The starting design is a 128-residue nanobody that sits against strands and loops of uracil phosphoribosyltransferase from Aeropyrum pernix, mainly through its CDR3 loop. None of these binders has been made or assayed, so all structures and binding effects are predictions.

Target sequence: MVAAVRVIGGETPLARYVLKVLRDRTTGFPEFRRYVRIAGSILAVYIAGELGWVEEEVETPLGAKAKELAPAGPVYLVGILGASLPMVEGFASMMPEARIALVAARRVEEPGRLKIEVYYSRLPRMFDGPAVVLDPMLATGKTVAEAVRLARDRGASKVVIGSIIASRQGVEYISSLYGDTPIYTLALDPELDENYFIVPGLGDAGDRALGVEP

Starting design: EVQLVESGGGLVQPGGSLRLSCAASGFTFSSYRMSWVRQAPGKGLEWIGRITSGGSTDYNPSLKSLVTISRDNSKNTLYLQMNSLRAEDTATYYCARTYMWESRYIGKTTELEEYDEWGQGTTVTVSS

A model of the two together, with the target as the first chain:
Amino acid sequence: MVAAVRVIGGETPLARYVLKVLRDRTTGFPEFRRYVRIAGSILAVYIAGELGWVEEEVETPLGAKAKELAPAGPVYLVGILGASLPMVEGFASMMPEARIALVAARRVEEPGRLKIEVYYSRLPRMFDGPAVVLDPMLATGKTVAEAVRLARDRGASKVVIGSIIASRQGVEYISSLYGDTPIYTLALDPELDENYFIVPGLGDAGDRALGVEP
Amino acid sequence: EVQLVESGGGLVQPGGSLRLSCAASGFTFSSYRMSWVRQAPGKGLEWIGRITSGGSTDYNPSLKSLVTISRDNSKNTLYLQMNSLRAEDTATYYCARTYMWESRYIGKTTELEEYDEWGQGTTVTVSS
Repeated sequence: MVAAVRVIGGETPLARYVLKVLRDRTTGFPEFRRYVRIAGSILAVYIAGELGWVEEEVETPLGAKAKELAPAGPVYLVGILGASLPMVEGFASMMPEARIALVAARRVEEPGRLKIEVYYSRLPRMFDGPAVVLDPMLATGKTVAEAVRLARDRGASKVVIGSIIASRQGVEYISSLYGDTPIYTLALDPELDENYFIVPGLGDAGDRALGVEP
Repeated sequence: EVQLVESGGGLVQPGGSLRLSCAASGFTFSSYRMSWVRQAPGKGLEWIGRITSGGSTDYNPSLKSLVTISRDNSKNTLYLQMNSLRAEDTATYYCARTYMWESRYIGKTTELEEYDEWGQGTTVTVSS
């Protein structure tokens, strides 16, 4: 089973405009953070199609009735702490009732391998609705895969991944583990460098989004 | 917009029974956990129990023999049946939409029950 990948940069010029700002090495900290949030809002528009909806009737100020849509139940955003914070806020601004779960992970380097350690989480005890895992950079896919595992272990029957930039390698890794998990990203870049940065990418999303210089 | 409206409160004699209702609108009621919580005059909030979307219940052990929570998803209504009422059951009774969370840090695990939407409450007075 192969994960479906949807590259939003091919579907709206707004995604490419956001990418232009985020990729530009001269974009400063407040503007970078602002556009990570905008990327999250764009992802919400596209990822909404993966979420469950029901018709609801509303009455307008004119007294007329209209049938519109509401979420079928709880929706969970799973933020991988660091650069995802503004992205989660941007997504949530489009779906204000979405609940925010958190995962904090760090890389633990060993000779010849990259390992991920989750040292903090705040998750629903049971995911009784779809989970959207948000990470600006789907590089190796290892951190995202761990968040997907945590959501599935807690009963999430539907998990969707949202990123700003995904690497080909990261997409292939997720597909090997979770072939039924859709991936939405603004861009899909061809490779990782020797330090696992996406190329051409946008640099270190965490440092740029949070105002922390290396 | 989410609304929860409790009804069925009032004056009841000791030993009596009462059924409270909570009418829900503005969200897909059948997909959410719900809880009943009460507050006696001058006291803090006391959890009564909760019910899952599928109908499984869990109760405050001190109240378990006196209460039953049910739901009718076709009517978007949550119920609290109370029996053998006592003066100490005098309180404002609230229904609330419920999320259950688990936090972990450095091997420590804590659980949290969140109520993101509340009703205005219905008052039950138990007196002769």

Numbering runs sequentially along each chain and follows no antibody scheme. The binder's CDR3 forms backbone hydrogen bonds along the target stretch from Tyr119 to Arg125, while CDR1 rests on target Pro71 to Pro74.

## Variant 1

Binder Glu102 pairs with the backbone of target Leu123 and forms a salt bridge with target Arg154. What does p.Glu102Tyr do?

It underperforms the starting design in silico. No reliable pose emerges, but losing the charge opposite Arg154 is a plausible cause.

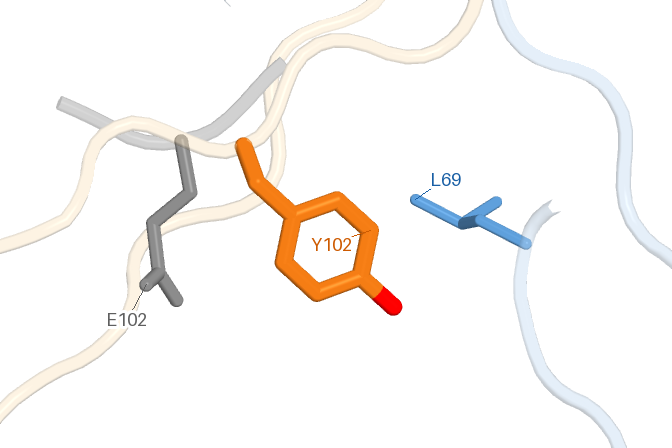
Shown is p.Glu102Tyr with the old binder laid onto the new pose, the old side chain gray, the new one orange and target Leu69 blue. Here and below, any dashes link polar atoms that lie close in one sampled model; a bond that most other predictions lack is treated as absent in the text.

## Variant 2

Binder Trp101 lies against target Tyr76, Arg99, Ile100, Ala101, Arg122, Leu123 and Pro124, while binder Glu117 has no steady partner. How does p.Trp101Leu/p.Glu117His fare?

The pair is predicted to diminish binding, and its placement is uncertain. Leucine probably cannot cover the surface that the broad indole ring does, though neither replacement is tested alone.

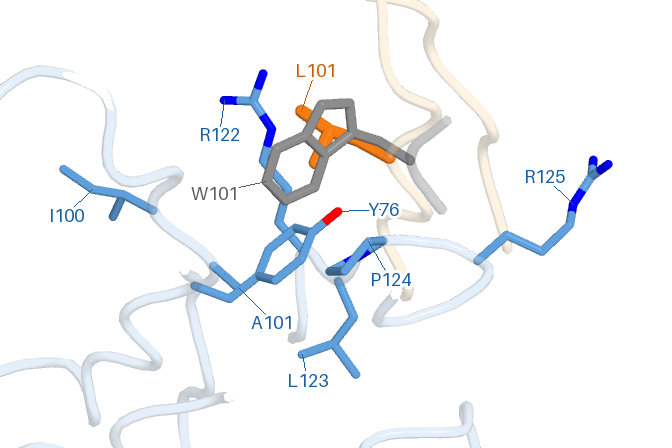
The p.Trp101Leu site appears with target Tyr76, Ile100, Ala101 and Arg122 to Arg125.

## Variant 3

Binder Met100 rests against target Arg125 and pairs with its backbone; binder Glu117 still lacks a partner. What follows from p.Met100Glu/p.Glu117Tyr?

This variant comes out ahead in the prediction, and both replacements carry forward. Glu100 keeps the old contacts and adds a salt bridge to Arg125, while Tyr117 hydrogen-bonds to target Glu97. Either new interaction could explain the gain.

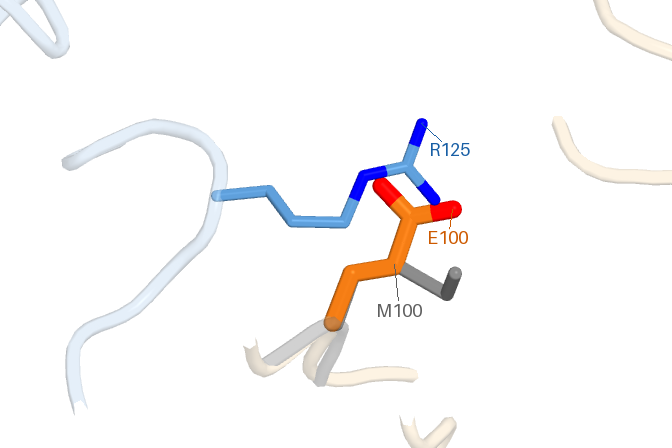
The p.Met100Glu replacement is drawn with target Arg125.

## Variant 4

Binder Glu100 and Glu114 form salt bridges with target Arg125 and Arg99, respectively. How does p.Glu100Met/p.Glu114Asp compare with the best design so far?

It comes out far behind in the prediction, with no dependable pose. Removing one charge and shortening the other's reach may weaken two attachment points at once.

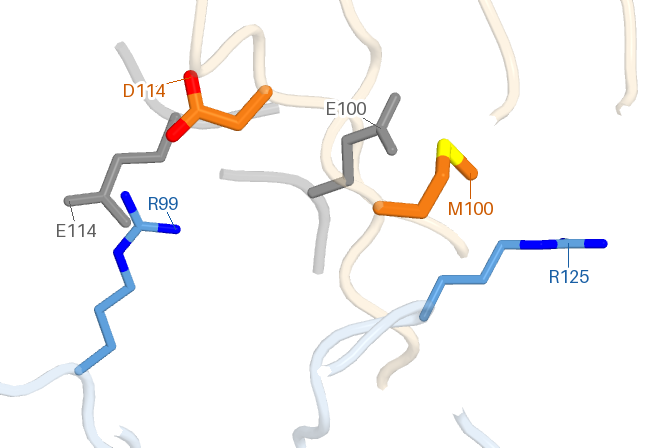
Both sites of p.Glu100Met/p.Glu114Asp appear with target Arg99 and Arg125.

## Variant 5

Binder Ser31 hydrogen-bonds to the backbone of target Ala72, and binder Leu112 grazes target Arg122. What is the effect of p.Ser31His/p.Leu112Ala?

Binding is predicted to diminish sharply. The new contacts cannot be assigned, but histidine may be too bulky for serine's place, or alanine may leave CDR3 less supported.

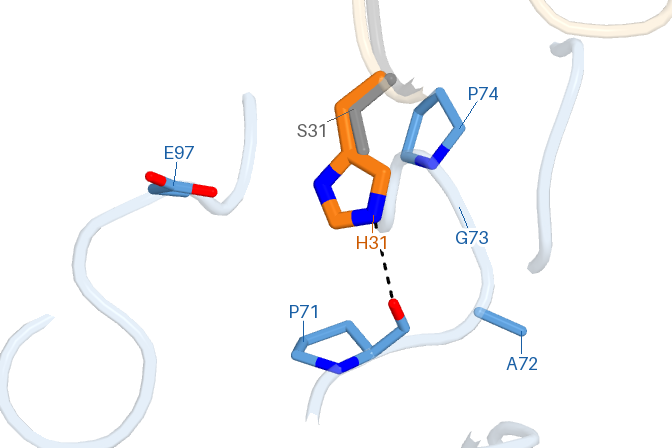
An overlay of old and new binders shows p.Ser31His with target Pro71 to Pro74 and Glu97.

## Variant 6

Binder Glu100 pairs with target Arg125, beside the broad patch covered by binder Trp101. Where does p.Glu100Met/p.Trp101Tyr rank?

In silico it underperforms by a wide margin, and its pose is unreliable. The lost charge and the smaller aromatic ring may both contribute.

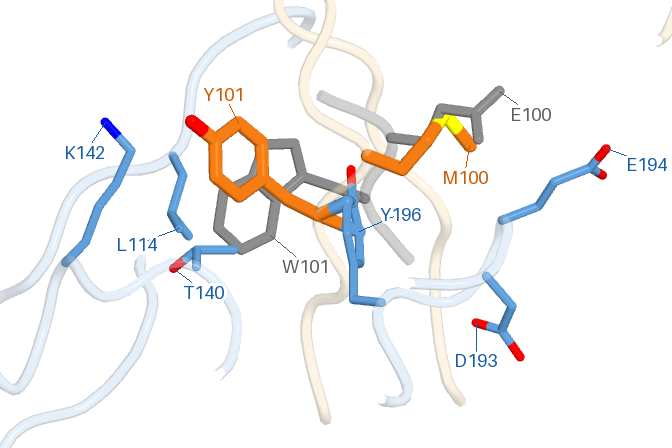
Overlaid binders show p.Glu100Met/p.Trp101Tyr with target Leu114, Thr140, Lys142, Asp193, Glu194 and Tyr196.

## Variant 7

Binder Arg104 pairs with the backbone of target Ser121 and lies near target Arg154; binder Leu112 only brushes target Arg122. What happens with p.Arg104Thr/p.Leu112Trp?

The combination is predicted to boost binding and becomes the best design so far. Thr104 keeps the backbone bond and Trp112 settles against Arg122, although binder Trp101 loses contact with target Tyr76. Less repulsion from Arg154, added aromatic packing, or both may be responsible.

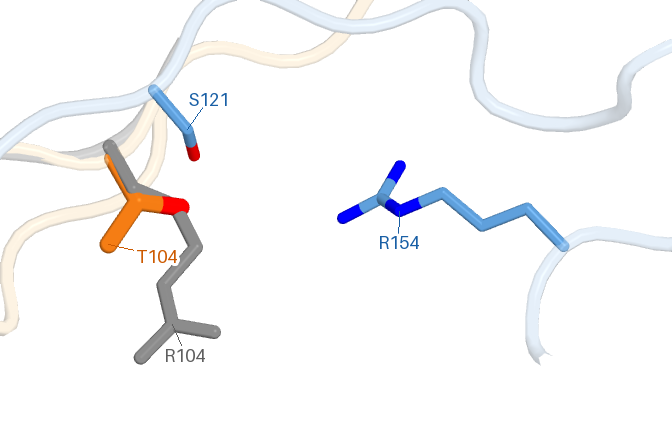
The p.Arg104Thr site is shown with target Ser121 and Arg154.

## Variant 8

Binder Glu100 bridges to target Arg125, and binder Ile106 pairs with the backbone of target Tyr119. How does p.Glu100Trp/p.Ile106Asp perform?

It draws about level in the prediction and is not kept. Trp100 retains packing and its backbone bond without the salt bridge. Asp106 keeps its backbone bond and gains a bridge to target Arg106, while binder Glu102 picks up Arg125. Gains and losses may cancel.

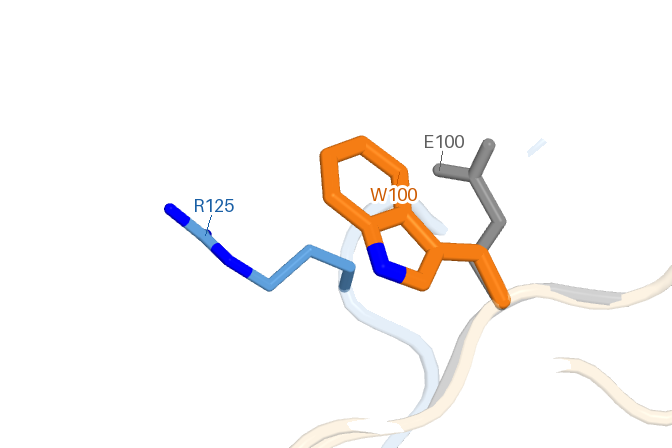
This view shows p.Glu100Trp with target Arg125.

## Variant 9

Binder Thr28 touches target Ala72, and binder Glu114 bridges to target Arg99. What comes of p.Thr28Ile/p.Glu114Asp?

The variant underperforms the best design so far in silico. Ile28 adds contact with target Val54 and Asp114 keeps the bridge, but binder Asp116 loses its own bridge to Arg99. That loss might outweigh several contacts gained, though the contacts alone do not settle it.

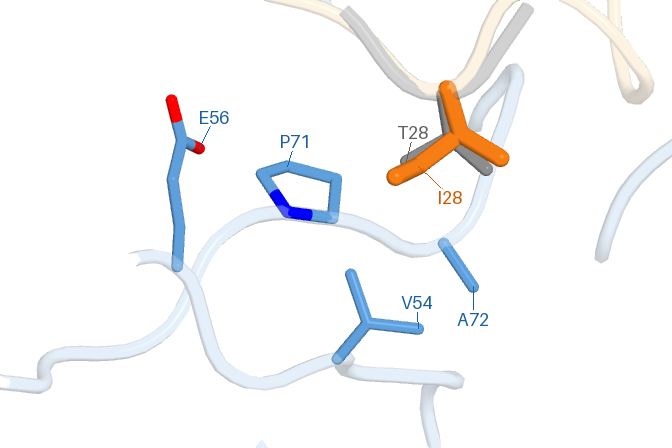
The p.Thr28Ile site appears with target Val54, Glu56, Pro71 and Ala72.

## Variant 10

Binder Ser103 rests on target Arg122, and binder Ile106 has its backbone bond to target Tyr119. What does p.Ser103Glu/p.Ile106Glu change?

It outperforms the best design so far in silico, so both replacements are kept. Glu103 lies against target Tyr120 and hydrogen-bonds to it. Glu106 preserves the backbone bond and adds a salt bridge to target Arg106. Acidic side chains plausibly suit this arginine-rich surface, though the share of each is unknown.

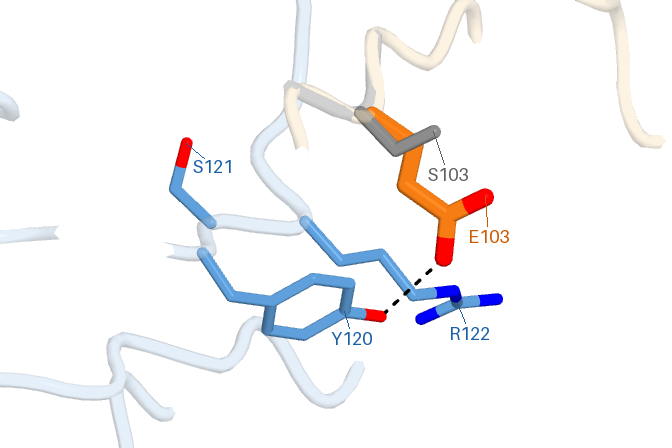
The p.Ser103Glu replacement is drawn with target Tyr120, Ser121 and Arg122.

## Variant 11

Binder Tyr32 covers target Gly73 and Pro74 and hydrogen-bonds to the Gly73 backbone; binder Glu100 bridges to target Arg125. How does p.Tyr32Leu/p.Glu100Trp fare?

The prediction puts it far behind. Leu32 retains only Pro74, Trp100 lacks the salt bridge, and binder Arg97 and Tyr117 lose their bonds to target Glu97. Since variant 8 tolerates Trp100, suspicion falls on Leu32, although that variant also gains other salt bridges.

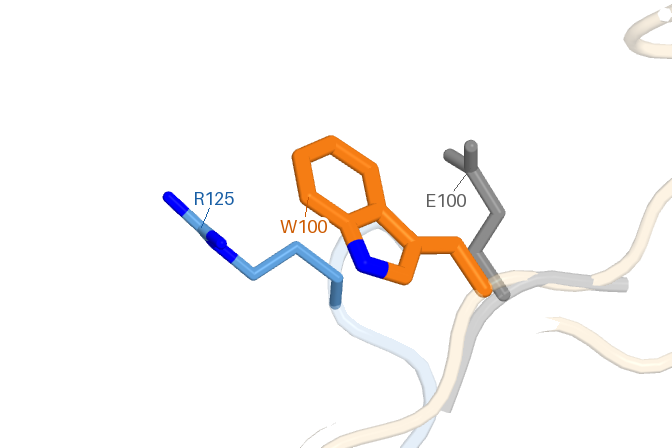
Target Arg125 is shown beside p.Glu100Trp.

## Variant 12

Binder Thr28 now skims target Val54, Pro71 and Ala72, while binder Thr104 pairs with the backbone of target Ser121. What results from p.Thr28Phe/p.Thr104Trp?

Predicted binding is essentially unchanged, and neither replacement carries forward. Phe28 contacts Val54 and Ala72, and Trp104 adds packing against target Tyr119 and Tyr120. Binder Glu106, however, loses both its salt bridge and its backbone bond, perhaps offsetting the extra packing.

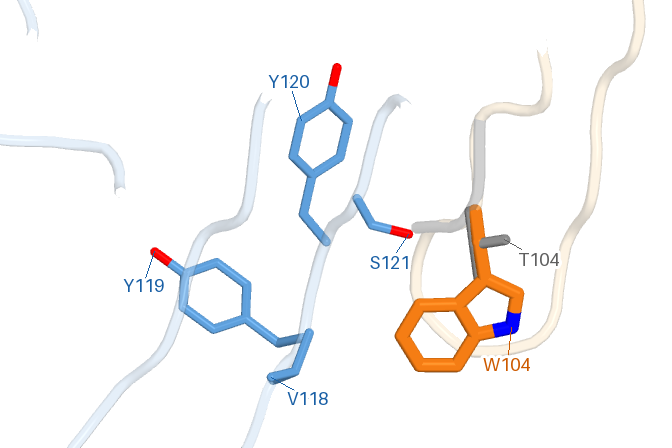
The p.Thr104Trp site appears with target Val118 to Ser121.

## Variant 13

Binder Glu111 lies along target Arg125 in a salt bridge, and binder Tyr117 hydrogen-bonds to target Glu97. Where does p.Glu111Trp/p.Tyr117Lys land?

It roughly ties in silico, leaving the best design so far in place. Trp111 still lies against Arg125, Lys117 hardly reaches Glu97, and binder Glu106 loses its salt bridge. A new bridge from binder Glu102 to Arg125 may compensate.

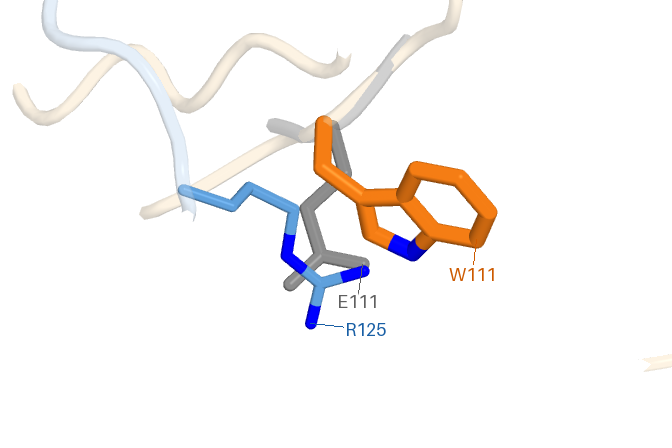
The p.Glu111Trp replacement is drawn with target Arg125.

## Variant 14

Binder Tyr32 meets target Gly73 and Pro74 through packing and a hydrogen bond. What does p.Tyr32Asp do on its own?

It is predicted to diminish binding greatly and gives no trustworthy pose. A short, charged side chain probably cannot replace an aromatic ring against proline, which is consistent with variant 11.

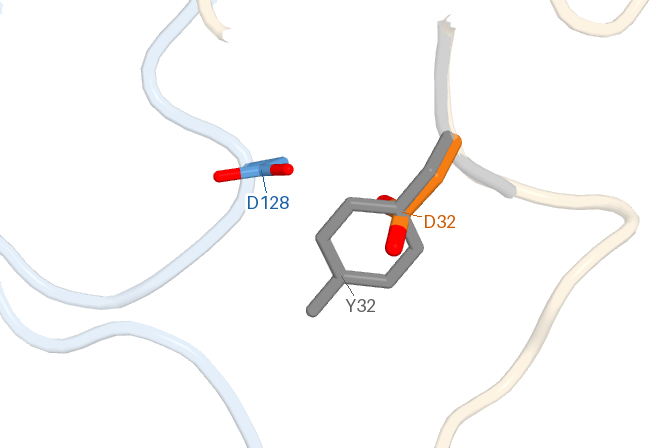
Overlaid old and new binders show p.Tyr32Asp with target Asp128.

## What this target wants

The best design overall is variant 10, which comes out far ahead of the start in the prediction and has a confidently modelled interface. It carries p.Met100Glu/p.Ser103Glu/p.Arg104Thr/p.Ile106Glu/p.Leu112Trp/p.Glu117Tyr.

Final design: EVQLVESGGGLVQPGGSLRLSCAASGFTFSSYRMSWVRQAPGKGLEWIGRITSGGSTDYNPSLKSLVTISRDNSKNTLYLQMNSLRAEDTATYYCARTYEWEETYEGKTTEWEEYDYWGQGTTVTVSS

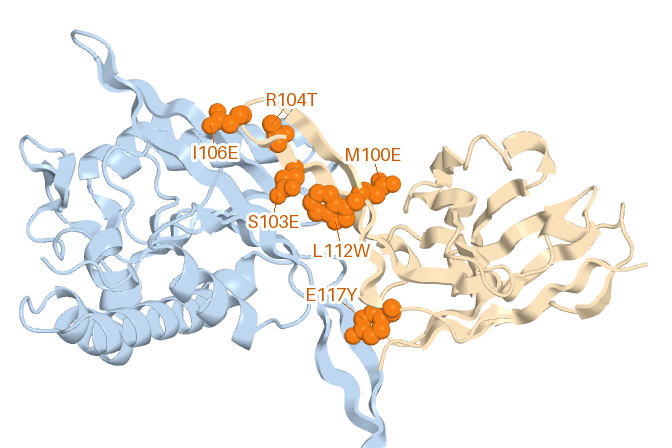
The whole complex shows the target in pale blue and the binder in pale orange, with side chains that differ from the start as orange spheres.

The predictions favor a CDR3 whose backbone pairs along target Tyr119 to Arg125, with acidic side chains facing the target's arginines. Binder Glu100 and Glu111 meet target Arg125, binder Glu102 meets Arg154, binder Glu106 meets Arg106, and binder Glu114 and Asp116 meet Arg99. They also favor aromatic binder residues: Tyr32 on target Gly73 and Pro74, Trp101 on its broad patch, and Trp112 on target Arg122. Binder Ser31, Glu103 and Tyr117 supply hydrogen bonds.

The computed results argue against smaller side chains at binder positions 32 and 101 and against removing the acid at 102. Bulk at 31, positive charge at 104 and a shorter acid at 114 are also suspect. Tryptophan at 100 or 111 is tolerated in variants where Glu102 bridges to target Arg125. Only binder positions 32 and 102 are changed in isolation, so the other preferences remain inferences from paired replacements.